# Nanobody design against Coccomyxa phosphatidyl-N-methylethanolamine N-methyltransferase

Target, Coccomyxa phosphatidyl-N-methylethanolamine N-methyltransferase: MAAVDATTVASLTAPHLMYALIWFLPGLWKRAFSKPVKAFKVAATIGKALQFSAVMGWYVVKSREQGLKLDLLKVTWLQWGLFFGLVFLGQVLNIAVYQTLSTNGVYYGAKLGKKVAWKHGFPFNAVSHPQYLGAVLTIWGLTSLLWDVSPPGLTTLALYWSLLYAITAFWEQFL

Starting nanobody, numbered sequentially along the chain: EVQLVESGGGLVQAGGSLRLSCVASGIDIGLLFYAWYRQPPGNERDWVATIRVGSTQYADSVKGRFTVSRDNAKNTLYLQMNSLEPEDTATYYCWDEIFIIWGQGTLVTVSS

Backbone model:
Amino acid sequence: MAAVDATTVASLTAPHLMYALIWFLPGLWKRAFSKPVKAFKVAATIGKALQFSAVMGWYVVKSREQGLKLDLLKVTWLQWGLFFGLVFLGQVLNIAVYQTLSTNGVYYGAKLGKKVAWKHGFPFNAVSHPQYLGAVLTIWGLTSLLWDVSPPGLTTLALYWSLLYAITAFWEQFL
Amino acid sequence: EVQLVESGGGLVQAGGSLRLSCVASGIDIGLLFYAWYRQPPGNERDWVATIRVGSTQYADSVKGRFTVSRDNAKNTLYLQMNSLEPEDTATYYCWDEIFIIWGQGTLVTVSS
């Protein structure tokens, strides 16, 4: 696929395959690591860095191939507003999940043998998977900022990345 | 079910003009992100132009000569090619960013 390459798609997909492994086969993860929640936190952080780096690398490479230059003066006030609004809301949700559930709740502690006290207040009174919604909002904030200055395929990658979070939320909710 | 069909290619003398059409079916061309690519003989596909909701982008090699537009009433994307050069000889494809669909291509040959 000329606009989107297999390496970028694989890099976006890999952390979500790891989330599935831990969700469906937590015994394997617990056998591999003496501190399975901490190990998951580290691996998830590395996975997020991989995802952003892969998309950034894709953006840089494709922009150079096509002679596109990032020109922030072409970004409209509406795009800046969308960027700041969506990223702000996404980060509020992310911070609220950490404050409500702590590290153990964020990184599948209940699956990995830790006690997790569920709470019913914000952000969980508004959405069922607030950390994943926060991630998706952040993705689309960045996409909105770069919409008119990006190579073709940025929206494709953002949609696929959002789908990965939706699929992850689905199995956590129902499976 | 979702298709892009290019047309309007042909043989033209250098300095001439052609308008390529890309007719979409099963999707609304006004709401999606589209690009034109071209594949010169024996080479890989190269990006030509992108049309989004409020903006267009062009490869440096075609700026000022090519114009991308759309007609929502006809569900059709256009590429107006002016001041054609022999280096513009290629099969031209339209591409949809959302459904990741290519058209079949239309051949443009520019003779000197």

All structures here are computed, and whether a swap strengthens, weakens or preserves binding is likewise predicted, not measured.

## Around the target's Trp147 and Thr156

Here p.Phe33Thr is examined, in CDR1, where the binder's phenylalanine rests against the target's Trp147 and Thr155. Predicted binding is enhanced, and this mutant becomes the parent sequence. Threonine only grazes Trp147, and binder Ser55 and Glu97 lose some packing too. The contacts do not explain the gain, though the ring may have crowded the site.

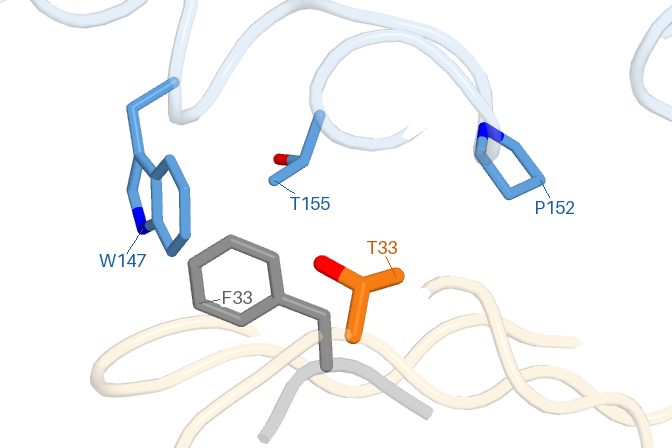
The p.Phe33Thr site with target Trp147, Pro152 and Thr155; in close-ups the old side chain is gray, the new one orange and the target blue. Only one of the repeated predictions is pictured each time, with dashes for its possible hydrogen bonds; the text goes by what most predictions agree on, which may be fewer bonds.

The swap p.Arg52Lys alters a CDR2 residue that lies against target Trp147 and hydrogen-bonds to Ser150 and the backbone of Trp147, Ser150 and Pro151. It appears detrimental to predicted binding and is dropped. Lysine keeps these contacts except the bond to Pro151, perhaps because its amine spans less of the loop than a guanidinium does.

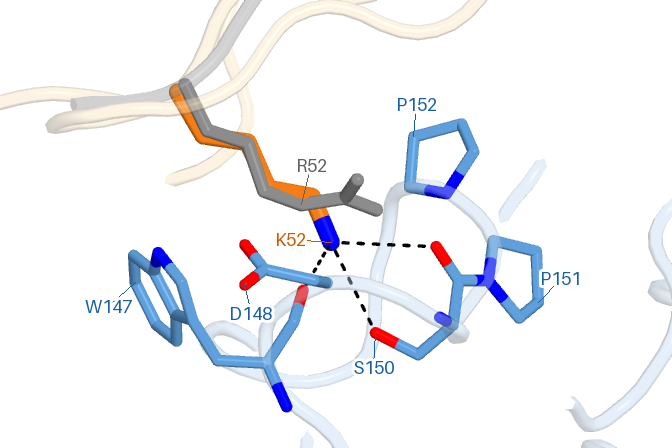
The p.Arg52Lys site with target Trp147, Asp148, Ser150, Pro151 and Pro152.

In p.Leu31Met/p.Ile100Thr, the CDR1 leucine has no lasting target contact, while the CDR3 isoleucine packs against target Thr156. This mutant is predicted to bind more strongly and becomes the parent sequence. Met31 also makes no stable contact, Thr100 still meets Thr156, and the binder's framework Glu44 and Arg45 engage target Met1. A polar side chain may suit Thr156, but neither swap is tested alone.

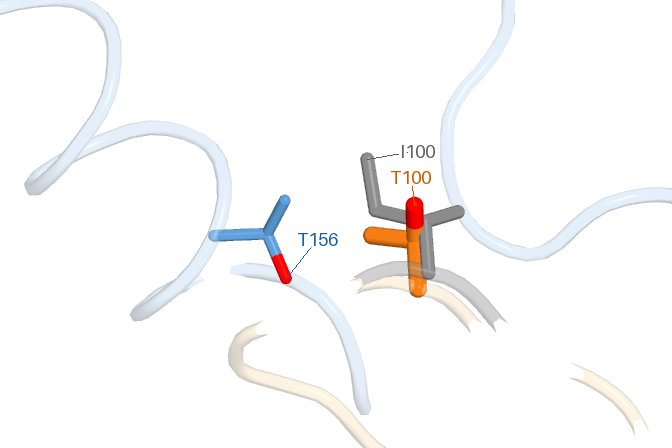
The p.Ile100Thr site with target Thr156.

Consider p.Ser55Arg, at a CDR2 serine that hydrogen-bonds to target Asp148. Predicted affinity is about level with the parent sequence, which stays. Arginine forms a salt bridge with Asp148 and reaches the backbone of target Lys74, but binder Arg52 loses its bond to the Ser150 side chain. Gain and loss may cancel.

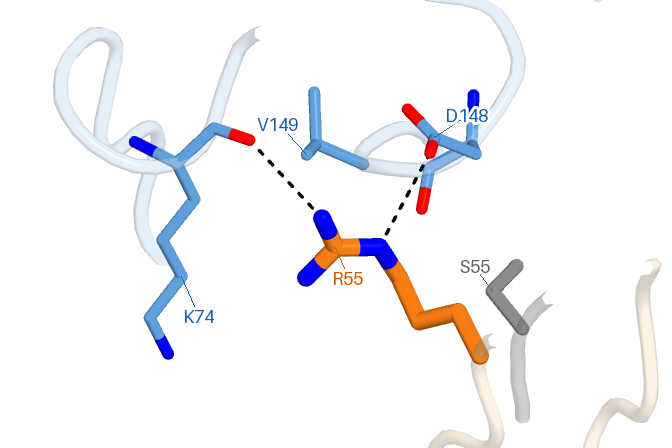
The p.Ser55Arg site with target Lys74, Asp148 and Val149.

## The target loop and helix from Trp147 to Leu159

Here p.Arg52Met/p.Ser55Arg/p.Glu97Asn/p.Ile98Ser is examined. Binder Arg52 and Ser55 bond to the target loop. In CDR3, Glu97 bonds to the backbone of target Gly153, Leu154 and Thr155, and Ile98 skims Thr155 and Leu159. Predicted binding is greatly diminished, so the parent sequence stands. No reliable complex emerges. Glu97 probably caps the start of a target helix, where backbone amides welcome a negative charge, and this mutant removes both that charge and Arg52's hydrogen-bond donors.

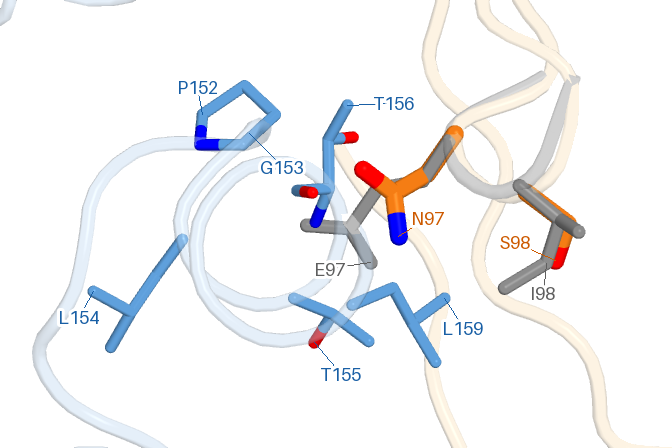
Swaps p.Glu97Asn/p.Ile98Ser laid onto the earlier pose, with target Pro152 to Thr156 and Leu159.

The mutant p.Ala35Thr/p.Thr50Glu/p.Arg52Met/p.Glu97Tyr changes the same backbone-binding pair, plus binder Ala35, which sits against target Pro152, and Thr50, which brushes it. The set appears highly detrimental to predicted binding and is discarded. The mutant cannot be placed with confidence. Methionine and tyrosine are unlikely to reproduce the backbone bonds, and larger neighbors may crowd the proline.

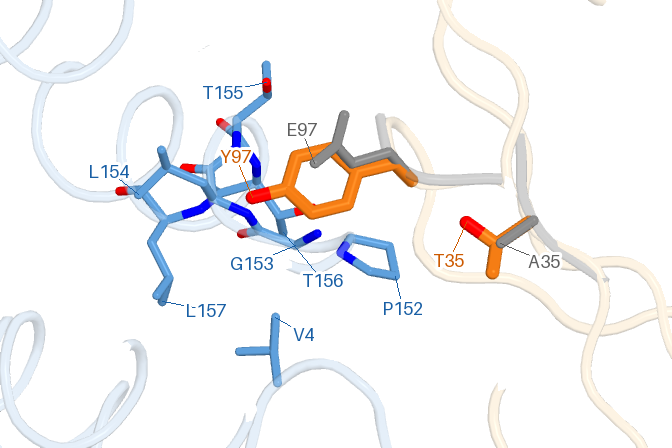
Swaps p.Ala35Thr/p.Glu97Tyr laid onto the earlier pose, with target Val4 and Pro152 to Leu157.

In p.Thr33Asn/p.Arg52Lys/p.Gly54Leu/p.Thr100Val, binder Thr33 starts at the edge of target Trp147, Arg52 bonds to the loop, Gly54 has no regular partner and Thr100 meets Thr156. This mutant is expected to bind far less strongly and is not kept. Asn33 leans on Trp147, Lys52 and Leu54 on Asp148, and Val100 on Thr156, while binder Glu44 leaves Met1. The contacts hardly explain so large a fall, though leucine and valine do put nonpolar groups against polar partners.

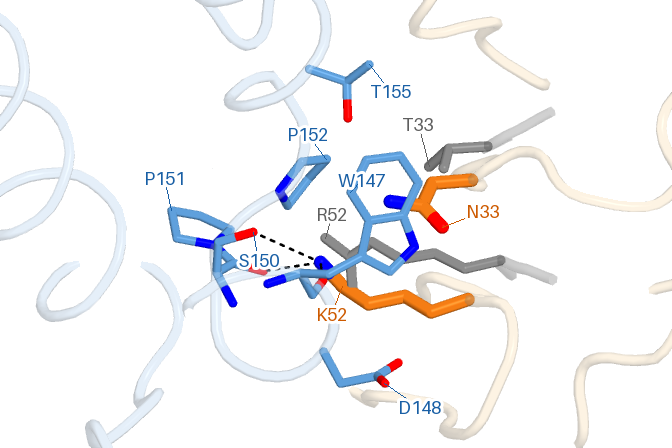
Swaps p.Thr33Asn/p.Arg52Lys with target Trp147, Asp148, Ser150, Pro151, Pro152 and Thr155.

Consider p.Ala35Leu/p.Thr50Ser/p.Arg52Leu/p.Glu97Tyr, which again replaces the binder residues beside target Pro152 and those holding the backbone on either side. Predicted affinity is sharply lowered, and the parent sequence remains. No dependable pose is found. Different choices at 35, 50 and 52 bring no rescue, consistent with a need for the lost backbone bonds.

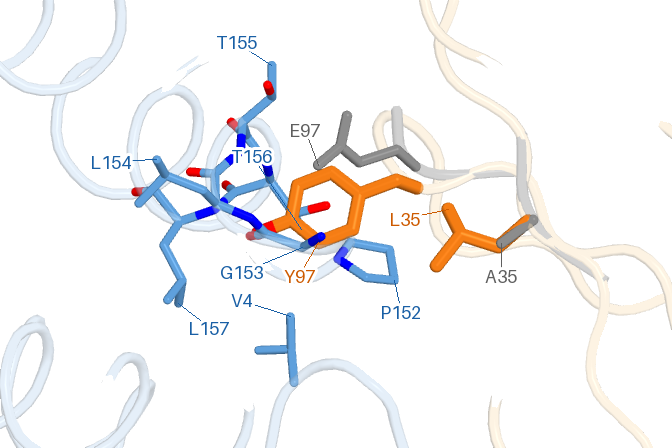
Swaps p.Ala35Leu/p.Glu97Tyr laid onto the earlier pose, with target Val4 and Pro152 to Leu157.

Here p.Arg52Trp/p.Glu97Leu is examined, changing only the binder's charged contacts with the target loop and helix start. Predicted binding is greatly diminished, and the mutant is dropped. Its position on the target is unresolved. Hydrophobic bulk seems a poor substitute for these hydrogen bonds, although the two swaps cannot be separated.

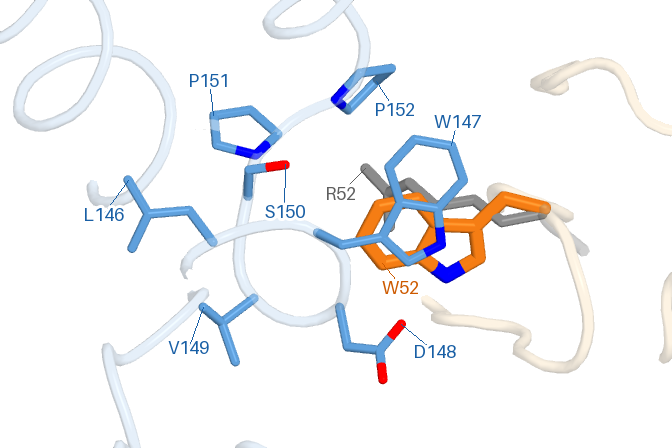
Swap p.Arg52Trp laid onto the earlier pose, with target Leu146 to Pro152.

## CDR2 and neighboring side chains

The mutant p.Arg52Lys/p.Val53Gln/p.Gly54His/p.Ser55Arg rewrites a stretch of CDR2. Arg52 bonds to target Trp147 and Ser150, Val53 grazes Trp147, Gly54 has no settled contact and Ser55 bonds to Asp148. The combination appears beneficial to predicted binding and becomes the parent sequence.

Lys52 retains the loop bonds, Gln53 hydrogen-bonds to Trp147, and His54 bonds to Asp148 and touches target Thr76. The backbone at both 53 and 54 also bonds to Asp148, while Arg55 reaches the backbone of target Lys74. Binder Thr33 and Ile98 settle against Pro152 and Leu159 respectively, as framework Glu44 and Trp47 lose packing. Neither Lys52 nor Arg55 helped alone, so the gain probably depends on the new polar neighbors or on the whole set.

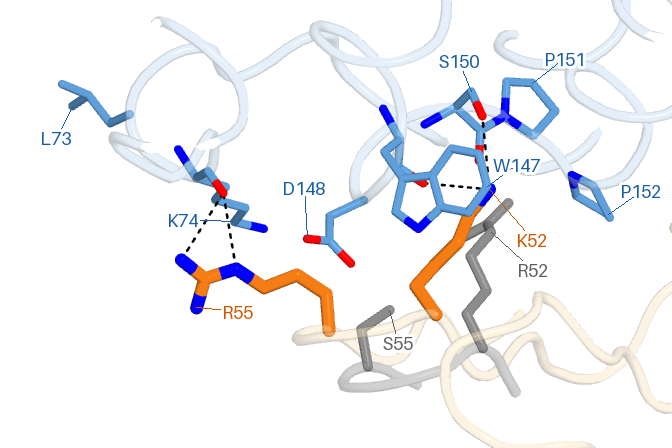
Swaps p.Arg52Lys/p.Ser55Arg with target Leu73, Lys74, Trp147, Asp148 and Ser150 to Pro152.

The swap p.Leu32Lys changes a CDR1 residue with no persistent target contact. The mutant is predicted to bind about as strongly, and the parent sequence is retained. Lysine finds no partner either, which likely explains why the charge is tolerated.

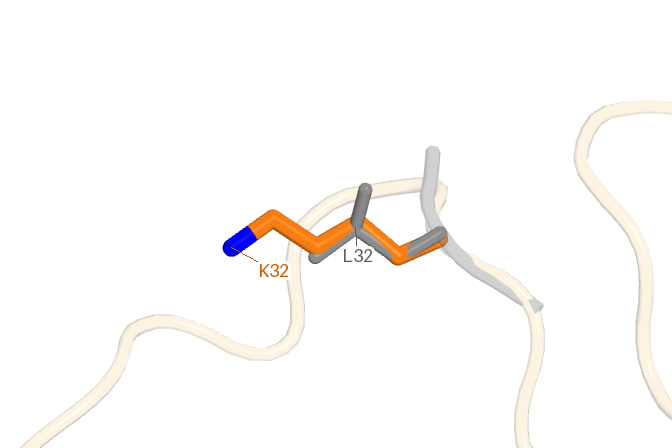
The p.Leu32Lys site, with no target residue close enough to draw.

Consider p.Ile98Thr, where the binder's isoleucine packs against target Leu159. Predicted affinity is neither appreciably raised nor lowered, and the swap is not adopted. Threonine only just reaches Leu159, and binder Thr33 slips off Pro152, suggesting that these contacts contribute little.

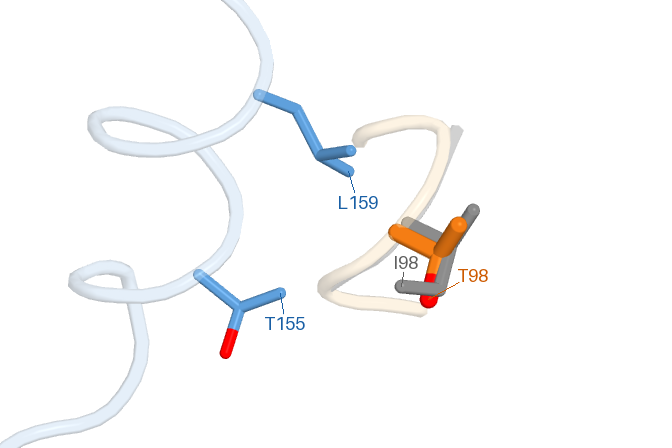
The p.Ile98Thr site with target Thr155 and Leu159.

Here p.Thr50Asp/p.Lys52Arg/p.Arg55Ile/p.Ile98Leu is examined. These binder residues respectively brush target Pro152, bond to Trp147 and Ser150, span Lys74 and Asp148, and rest on Leu159. Predicted binding is strongly diminished, leaving the parent sequence in place. Arg52 keeps the loop bonds, but Ile55 loses Lys74, Leu98 loosens and binder Gln53 loses its bond to Trp147. Asp50 presses on Pro152 as binder Thr33 and Ala35 leave it. A charge against the proline and a thinner CDR2 network may both contribute.

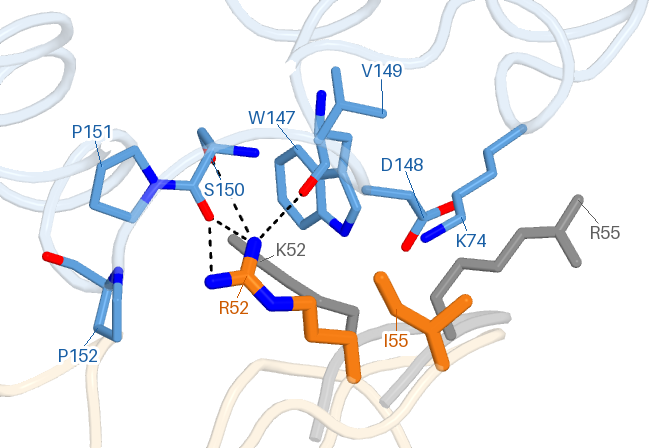
Swaps p.Lys52Arg/p.Arg55Ile with target Lys74 and Trp147 to Pro152.

## Around the target's Pro152 and Gly153

In p.Thr33Ile/p.Tyr58Phe/p.Glu97Asp/p.Ile98Val, binder Thr33 starts against target Pro152, Tyr58 at the edge of Gln66, Glu97 at the helix start and Ile98 against Leu159. The set appears very detrimental to predicted binding and is left behind. Asp97 bonds to the backbone of Gly153 and Thr156 but no longer to that of Leu154 and Thr155. Ile33 shifts to Trp147, Phe58 loses contact, Val98 keeps Leu159, and binder Gln53 lets go of the loop. The shorter acid may cap less well, or Ile33 may displace Gln53.

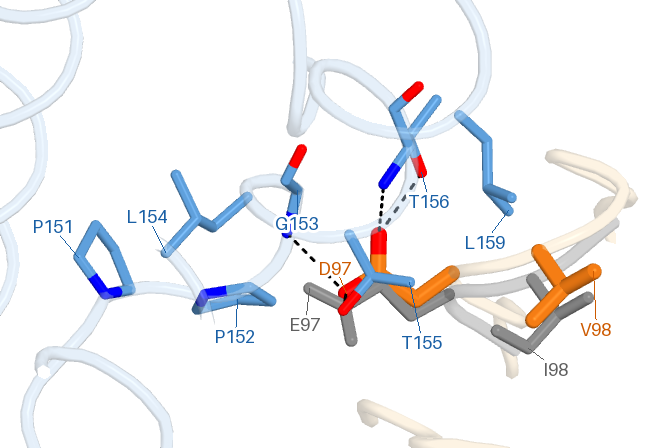
Swaps p.Glu97Asp/p.Ile98Val with target Pro151 to Thr156 and Leu159.

The swap p.Trp95Phe shrinks a CDR3 ring that lies against target Ala3 and Pro152. The mutant is predicted to bind much less strongly and is rejected. This swap alone leaves no trustworthy pose, suggesting that the broad indole supplies packing that a phenyl ring cannot.

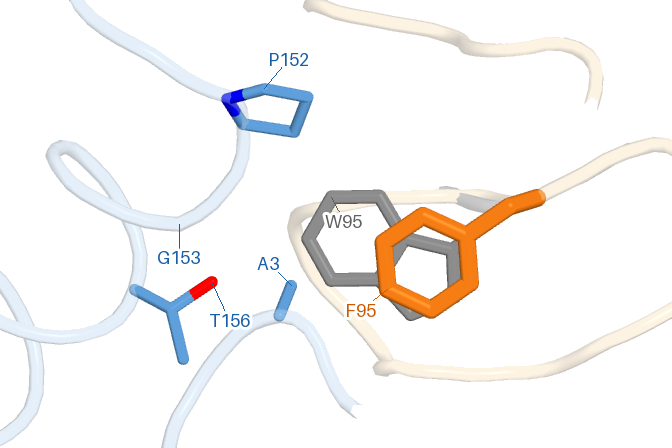
The p.Trp95Phe site with target Ala3, Pro152, Gly153 and Thr156.

Consider p.Thr50Ser/p.Gln57Lys/p.Trp95Phe/p.Glu97Asn. Binder Thr50 and Trp95 flank target Pro152, Glu97 holds the helix start, and Gln57 touches Leu68 and bonds to the backbone of Val149 and Ser150. Predicted affinity is greatly lowered, so nothing carries forward. The complex is again uncertain. Phe95 alone had that effect, so little can be inferred about the other swaps.

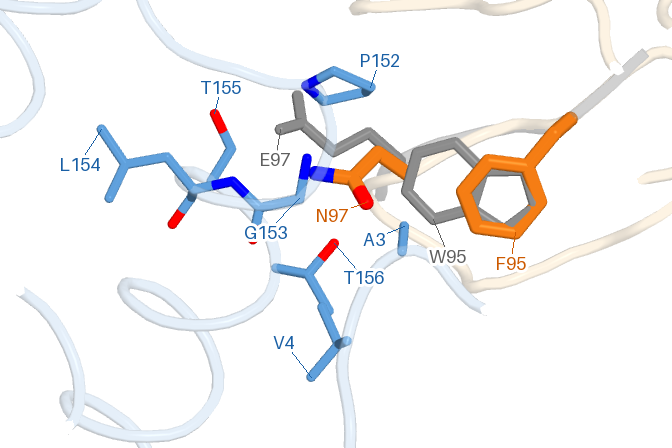
Swaps p.Trp95Phe/p.Glu97Asn laid onto the earlier pose, with target Ala3, Val4 and Pro152 to Thr156.

Here p.Thr50Trp is examined, at a CDR2 threonine in light contact with target Pro152. Predicted binding is much diminished, and the parent sequence holds. Tryptophan bonds to target Gln66 and covers Leu68 and Pro152. However, binder Ala35 leaves Pro152, Lys52 loses the Ser150 side chain and Gln53 loses its bond to Trp147. The bulky ring probably wedges the loop away from better partners.

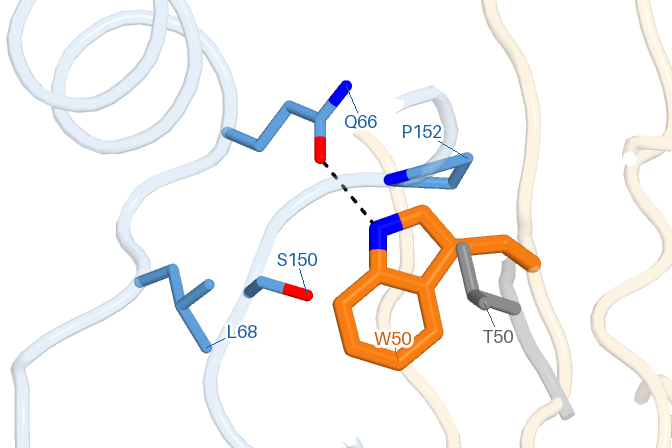
The p.Thr50Trp site with target Gln66, Leu68, Ser150 and Pro152.

In p.Met31Leu/p.Arg55Ile/p.Trp95Met/p.Glu97Thr, binder Met31 skims target Trp147, Arg55 spans Lys74 and Asp148, Trp95 meets Ala3 and Pro152, and Glu97 bonds to the helix start. The set appears severely detrimental to predicted binding and is dropped. No credible pose results, plausibly because the indole and the capping acid go together.

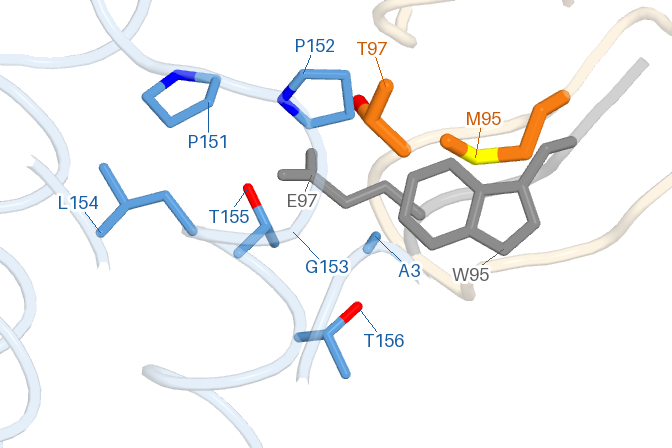
Swaps p.Trp95Met/p.Glu97Thr with target Ala3 and Pro151 to Thr156.

## The interface as a whole

The best design carries p.Leu31Met/p.Phe33Thr/p.Arg52Lys/p.Val53Gln/p.Gly54His/p.Ser55Arg/p.Ile100Thr. It is predicted to bind far better than the starting nanobody, with a confidently modelled interface.

Its sequence: EVQLVESGGGLVQAGGSLRLSCVASGIDIGMLTYAWYRQPPGNERDWVATIKQHRTQYADSVKGRFTVSRDNAKNTLYLQMNSLEPEDTATYYCWDEIFTIWGQGTLVTVSS

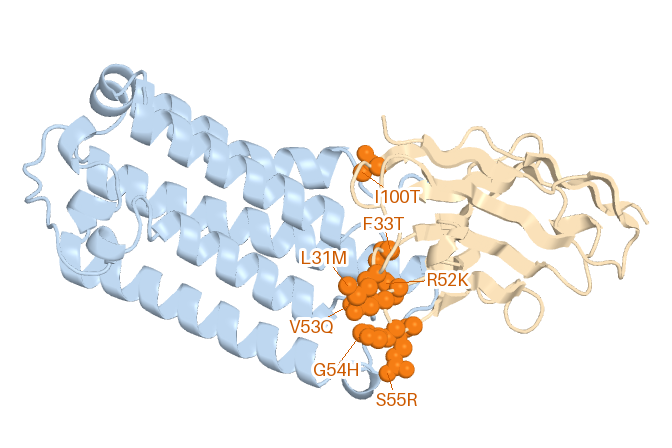
The whole final complex, with the target pale blue, the binder pale orange and side chains that differ from the start as orange spheres.

The predictions favor a binder that grips the target's Trp147 to Thr156 segment largely through backbone hydrogen bonds. That means a basic donor at binder 52 for Trp147 and Ser150, and glutamate at 97 for the helix start, although Glu97 was only ever replaced alongside other swaps. Lys52 is favored together with Gln53, His54 and Arg55, a polar run that surrounds target Asp148.

Around target Pro152, the predictions favor tryptophan at binder 95, threonine over phenylalanine at 33, and keeping the small Ala35 and Thr50. Threonine at 100 arrived with Met31 and may suit target Thr156, while binder positions 32 and 98 tolerate a polar swap. The changes to avoid are shrinking Trp95, adding bulk at 50, and making 52 and 97 hydrophobic, since extra packing is not predicted to repay a disrupted hold on the loop.